The target is a transposase family protein from Bacillaceae. Its binding site lies mostly along beta strands, where hydrophobic side chains and accessible backbone sit beside several lysines and arginines.

Target sequence: MRETLKQLDSRLNVVYIIHHSQLLELVVFLESKSSKCPECNDYTSKRHSAYMRKIFDLPFQNKAVILHVKSYKWFCENDTCKRKIFTERLPWIDCHRRTKRLEEALRTIVFSTSAVQAEHVCRSLKMPVSHDTLLRLVYRTSLLRRESPFHRYR

Starting design, a 90-residue minibinder: MSLIEVAKKGIKAAEKALGVDIDEFEEDIKFDPESMSYSNLVFMLDFAKEQLKNKDDYDDDDEYAEDNKEFLKLAAKIFLEFIKKKKKKQ

This is the structural model for those sequences.
Amino acid sequence: MRETLKQLDSRLNVVYIIHHSQLLELVVFLESKSSKCPECNDYTSKRHSAYMRKIFDLPFQNKAVILHVKSYKWFCENDTCKRKIFTERLPWIDCHRRTKRLEEALRTIVFSTSAVQAEHVCRSLKMPVSHDTLLRLVYRTSLLRRESPFHRYR
Amino acid sequence: MSLIEVAKKGIKAAEKALGVDIDEFEEDIKFDPESMSYSNLVFMLDFAKEQLKNKDDYDDDDEYAEDNKEFLKLAAKIFLEFIKKKKKKQ
């Protein structure tokens, strides 16, 4: 499991792994000395507070995976920036509650079949997502390309 | 401080941060108390104490407020199960 997490970020540390019959819950943290403000792109080393993020990842050994990632809020130290406090950015997490590698797997599945069949496949592979989540993935991709979400598979 | 004392303080910190009284959760988690280290329990205790310290500074509409609450409930389950299983071995 640690090797799989190192593929996301080599700085990730596993605190504990909780084993369920169909699920692994990992408590992890990333020691960060600085972070980049999303508004002004300046770096800061002034931490505000810690919080947990619940992030879904690719399945491991036929179990779904949840990461509880300890992250920080930071002060933006740029006086010309309107942002005062921001959340730590992790490049391997999408703007939703999933890792980018899980997003890509879900996107590949949903573009290969109907949304109904995609939900069935994801559940069988231990990547349980709702029908609506899969439709939103298609819709978000189509907005970037200015096309209908199901143009290719109608 | 002993492992049991860390877990007891962890439960109290989580209860105060969540604003509820935690005696026992309905769902049990399966874990081996020998797999839980002192540093693991302290990590969870320190997080719960930080959330309690900042409780009045957070907006409930914060993007990650629900994730924080969910983790605090998970941590409390771990603390309770650790105490329960260590008492059986003593």
């Amino acid at each position: 499991m640690r090797e799989t997490l190192k593929q996301l970020d080599s700085r990730l540390n596993v605190v504990y792994i909780i084993h369920h019959s169909q699920l692994l819950e990992l408590v992890v943290f990333l020691e960060s000395k600085s972070s980049k403000c999303p508004e002004c792109n300046d770096y800061t080393s002034k931490r505000h507070s810690a919080y947990m993020r619940k992030i879904f990842d690719l399945p491991f050994q036929n179990k779904a995976v949840i990461l509880h990632v300890k992250s920080y809020k930071w002060f933006c130290e740029n006086d010309t920036c309107k942002r005062k406090i921001f959340t730590e950015r992790l490049p391997w997490i999408d703007c939703h509650r999933r890792t980018k590698r899980l997003e890509e797997a879900l996107r590949t599945i949903v573009f290969s079949t109907s949304a109904v069949q995609a939900e069935h496949v994801c559940r069988s592979l231990k990547m349980p997502v709702s029908h609506d989540t899969l439709l939103r993935l298609v819709y978000r991709t189509s907005l970037l390309r200015r096309e209908s979400p199901f143009h290719r598979y109608r | 401080m002993s492992l049991i004392e860390v877990a007891k303080k962890g439960i109290k910190a989580a209860e105060k941060a969540l604003g509820v009284d935690i005696d026992e959760f309905e769902e049990d988690i399966k874990f081996d108390p020998e797999s839980m280290s002192y540093s693991n329990l302290v990590f969870m205790l320190d997080f719960a104490k930080e959330q309690l310290k900042n409780k009045d500074d957070y907006d409930d509409d914060d993007e990650y407020a629900e994730d924080n609450k969910e983790f605090l409930k998970l941590a409390a389950k771990i603390f309770l199960e650790f105490i329960k299983k260590k008492k059986k071995k003593q």

The binder meets this site with its second and third helices and nearby loops. Each trial makes a substitution in the working design, the best binder so far. All structures and binding effects here are computed, and none has been tested experimentally.

## Trial 1: Y64Q

Would Y64Q change how well the starting design binds? Prediction: No, it makes essentially no difference.

This loop tyrosine rests against target Y51, R53 and T87 and hydrogen-bonds to R53. Glutamine keeps the Y51 contact and bonds to target K73, while binder E63 gains a salt bridge to target R97. The gains may offset the losses, and the working design keeps Y64.

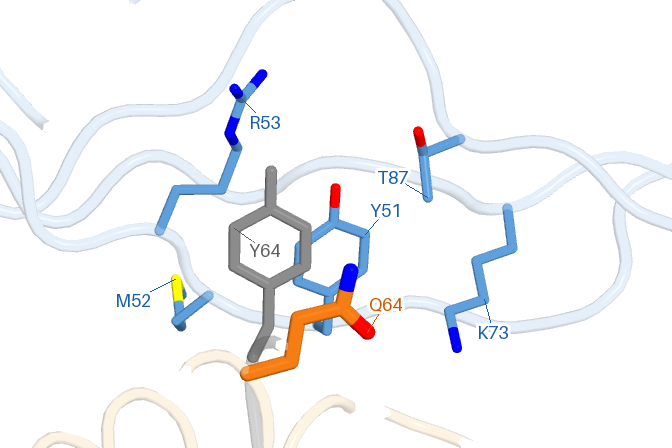
Y64Q, with the old side chain in gray, the new one in orange, and target Y51, R53, K73 and T87 in blue. Throughout, dashed lines are the polar contacts of just the one model drawn; a bond that most other predictions lack is treated as absent in the text.

## Trial 2: F43Y

How does F43Y compare with the working design? Prediction: It probably underperforms.

On helix 2, F43 touches target V15, V27, F29, M52 and K70. Tyrosine retains only V15 and F29. Its added hydroxyl may be too polar or bulky for this largely hydrophobic patch, so the substitution is dropped.

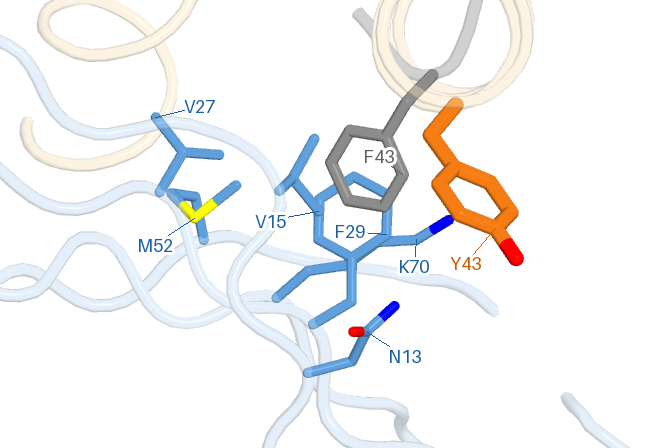
F43Y beside target V15, V27, F29, M52 and K70.

## Trial 3: D67Y

True or false: D67Y would favor binding? Prediction: False; it would strongly disfavor binding.

D67, on helix 3, lies against target R53 and K54, hydrogen-bonds to the K54 backbone and forms a salt bridge with target R97. Tyrosine adds contacts with target M52 and H68, including a hydrogen bond to H68, but gives up both original polar links. Those appear to matter more than the extra surface, and D67 stays.

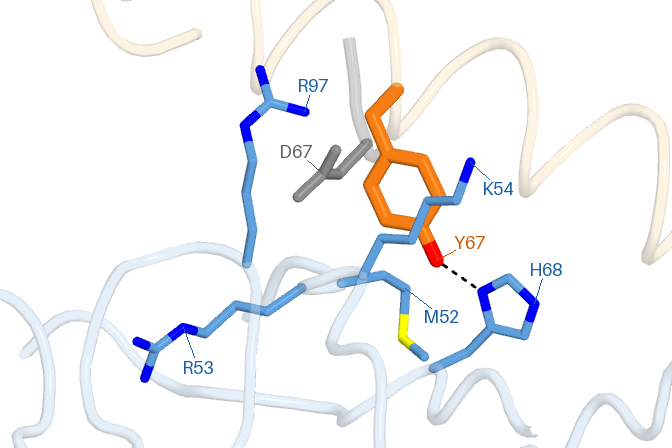
D67Y among target M52, R53, K54, H68 and R97.

## Trial 4: L74N

If L74N were made, would binding suffer? Prediction: Yes, it would.

From helix 3, L74 leans on target I18 and H68. Asparagine makes no lasting target contact, probably because its polar amide is a poor replacement for leucine's hydrophobic branch. The working design keeps leucine.

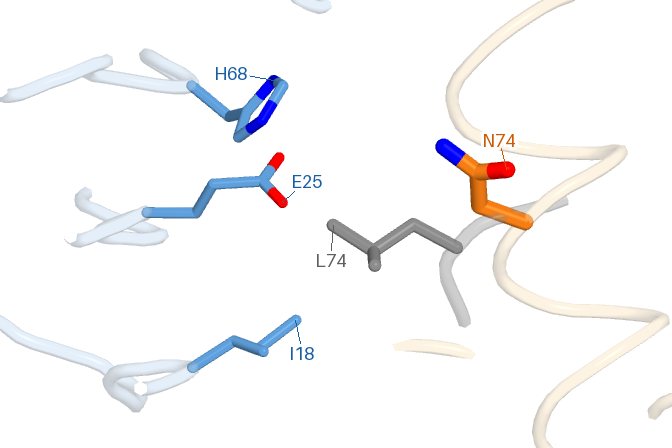
L74N near target I18, E25 and H68.

## Trial 5: F31V

Is the F31V variant a stronger or weaker binder than the working design? Prediction: Stronger.

Both side chains touch target Y16 from a loop, but with valine, binder K30 and D32 gain backbone-to-backbone hydrogen bonds with target H19 and I17, respectively. The smaller, beta-branched residue may help the loop pair with the target strand. That seems to outweigh losses elsewhere, including binder S35's hydrogen bond and M36's contact with target Y16. F31V joins the working design.

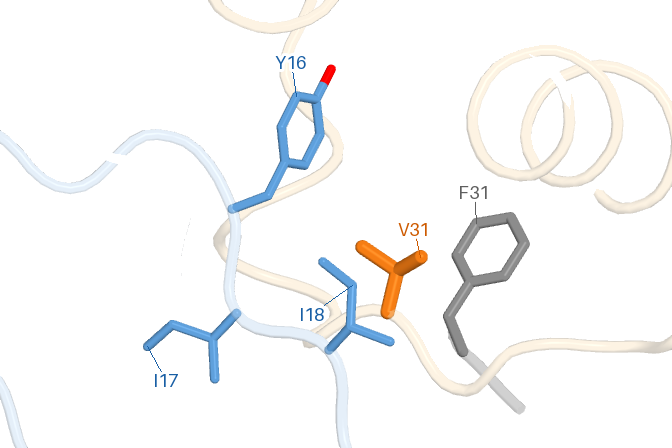
F31V alongside target Y16, I17 and I18.

## Trial 6: E27R

Would E27R make the working design bind any differently? Prediction: Yes, more weakly.

Neither residue at this loop position holds a contact with the target, so direct interactions do not explain the result. Binder K30 and F82 stop resting on target H19 and Y16, respectively, which may be an indirect effect of the charge reversal. E27 stays.

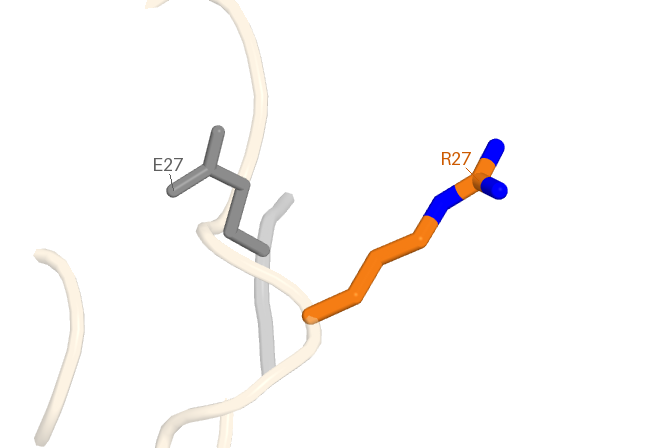
E27R, with no target residue close enough to draw.

## Trial 7: E70L

How does E70L measure up against the working design? Prediction: It probably underperforms by a wide margin.

On helix 3, E70 forms a salt bridge with target K54, though it also sits near the negative charge of target E25. With leucine, the binder cannot be placed reliably, so its new contacts are unknown. The salt bridge may be worth more than relief from the repulsion. E70 is retained.

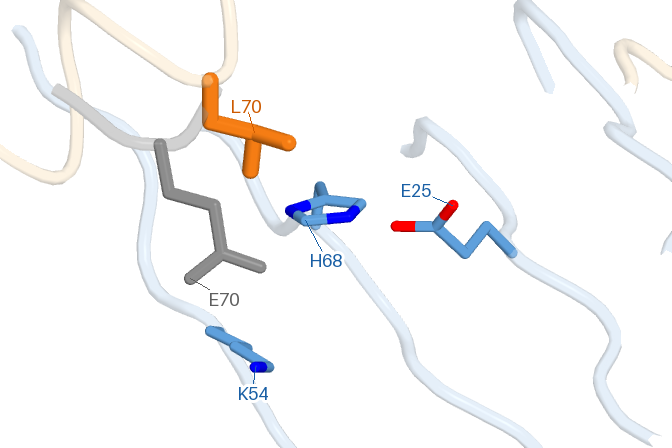
E70L laid onto the earlier design's pose, near target E25, K54 and H68.

## Trial 8: D67L

True or false: D67L would improve binding? Prediction: False; it would weaken binding.

Leucine touches only target K54, losing aspartate's hydrogen bond to that residue's backbone, its contact with target R53 and its salt bridge to target R97. As with tyrosine, an uncharged replacement seems unable to do the carboxylate's job. D67 remains.

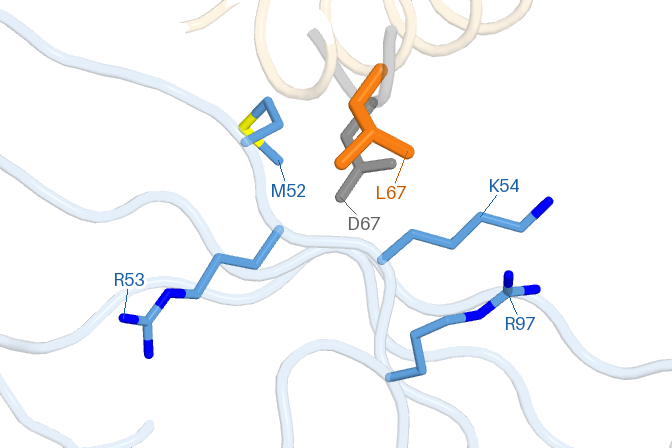
D67L beside target M52, R53, K54 and R97.

## Trial 9: L74P

Would binding suffer with L74P? Prediction: Yes, severely.

L74 contacts target H68 in the working design, whereas the proline variant has no dependable bound arrangement. Proline lacks a backbone amide hydrogen and may disrupt helix 3, which carries several interface residues. The substitution is set aside.

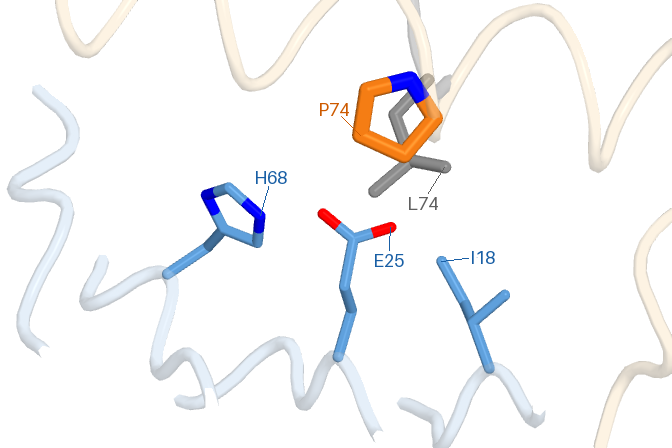
L74P with target I18, E25 and H68.

## Trial 10: N40D

Does N40D make a stronger or weaker binder? Prediction: Weaker.

N40, on helix 2, touches target V15 and Y16, bonding to the V15 backbone and, through its own backbone, to Y16. Aspartate still touches V15 but makes neither hydrogen bond, and binder K30 loses its pairing with target H19. A likely cause is that the carboxylate cannot donate a hydrogen bond as asparagine's amide can. N40 stays.

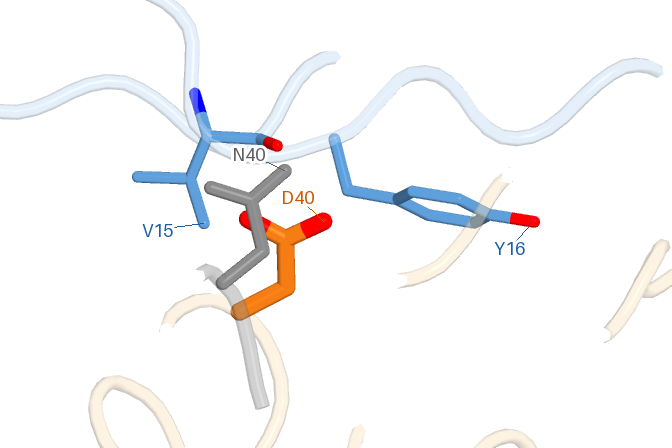
N40D next to target V15 and Y16.

## Trial 11: F43L

Would F43L change how the working design binds? Prediction: Yes, it binds more strongly.

F43 now touches target V15, F29 and K70. Leucine keeps V15 and F29, while binder V31 loses contact with target Y16. Tyrosine reaches the same pair in trial 2, so contacts alone do not explain the gain. A smaller, nonpolar side chain may simply fit more comfortably. F43L is carried forward.

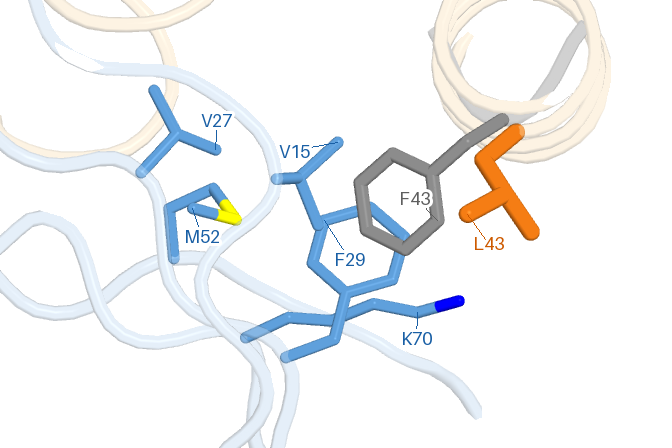
F43L among target V15, V27, F29, M52 and K70.

## Trial 12: M36L

How does M36L fare against the working design? Prediction: It probably does worse.

By this point, loop residue M36 has no persistent target contact. Leucine just grazes target Y16, while binder F82 loses its contact with that ring. The branched side chain may disturb local packing, though the evidence is thin. M36 is kept.

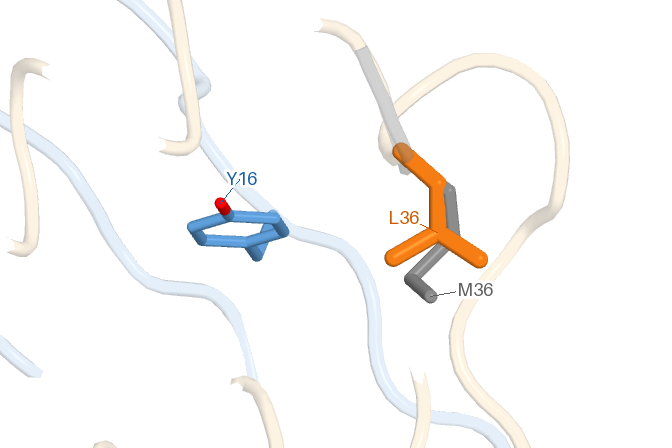
M36L near target Y16.

## Trial 13: S35A

True or false: S35A would favor binding? Prediction: False; binding would be much weaker.

This loop serine sits against target Y16 and hydrogen-bonds to the backbone of target I17. Alanine preserves the Y16 contact but has no hydroxyl for the bond, which probably anchors the loop. Binder Y64 also loses its bond to target R53, and binder F82 its contact with target Y16. Serine stays.

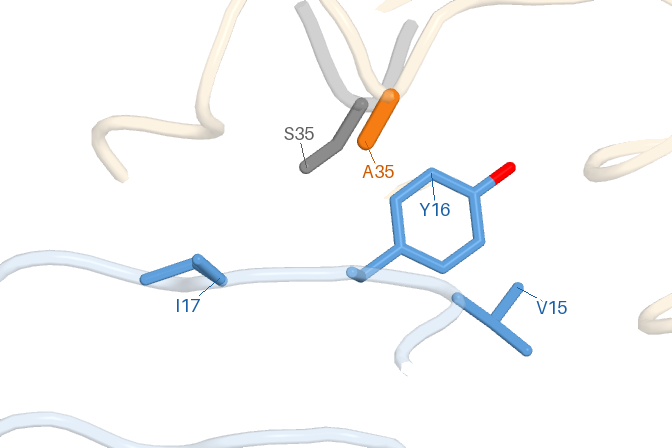
S35A alongside target V15, Y16 and I17.

## Trial 14: D32H

If D32H were made, would binding suffer? Prediction: Yes, it would weaken.

In the same loop, D32 touches target I17 and H19, pairs backbones with I17 and hydrogen-bonds to H19. Histidine keeps all but the H19 bond, suggesting that a carboxylate suits that partner better. Binder Y64's bond to target R53 also disappears. D32 is retained.

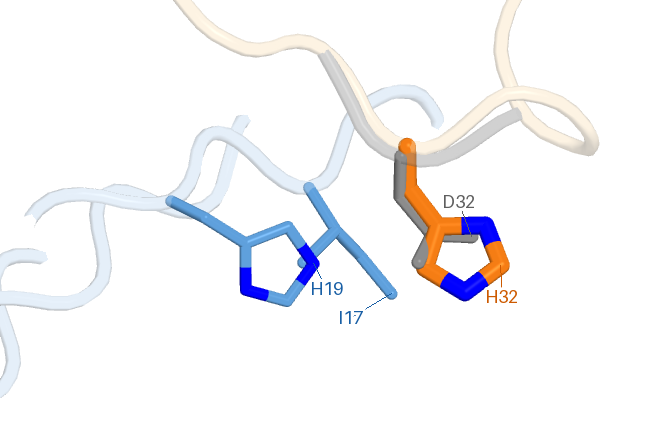
D32H beside target I17 and H19.

## Trial 15: N54R

Is the N54R variant stronger or weaker than the working design? Prediction: Neither, it is about on par.

On helix 2, N54 only brushes target S49. The longer arginine forms a hydrogen bond to the backbone of target H48, but the cost of ordering a flexible side chain may cancel the benefit. The working design keeps N54.

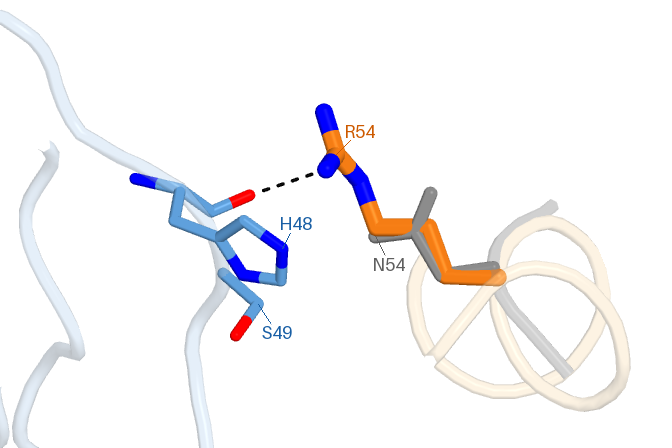
N54R near target H48 and S49.

## What the target wants

The best design overall is F31V+F43L, which has a confidently modeled interface and is predicted to bind better than the starting design.

Final sequence: MSLIEVAKKGIKAAEKALGVDIDEFEEDIKVDPESMSYSNLVLMLDFAKEQLKNKDDYDDDDEYAEDNKEFLKLAAKIFLEFIKKKKKKQ

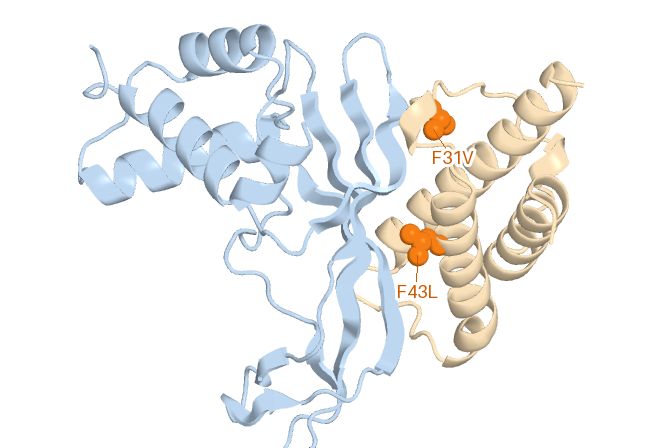
The final complex, with the target in pale blue, the binder in pale orange and the F31V+F43L side chains as orange spheres.

The predictions favor a binder that hydrogen-bonds to the target's strands. Along target V15 to H19, that means valine rather than phenylalanine at binder position 31, backbone pairing from K30 and D32, and the polar side chains of D32, S35 and N40. Along target A50 to K54, binder E50, Q51, D67 and N68 all bond to backbone, though only D67 is varied here.

They also favor acidic residues at binder positions 67 and 70, facing target R97 and K54, and leucines at 43 and 74, facing target V15 and F29, and I18 and H68, respectively. Binder F47 and F71 add aromatic contacts whose importance is untested, while positions 64 and 54 each tolerate the replacement tried.

The changes to avoid, according to these models, are removing those acids or hydrogen-bonding groups, adding polarity at binder positions 43 or 74, and placing proline at 74. Even binder E27 and M36, which lack lasting target contacts in the final design, are not necessarily free to change.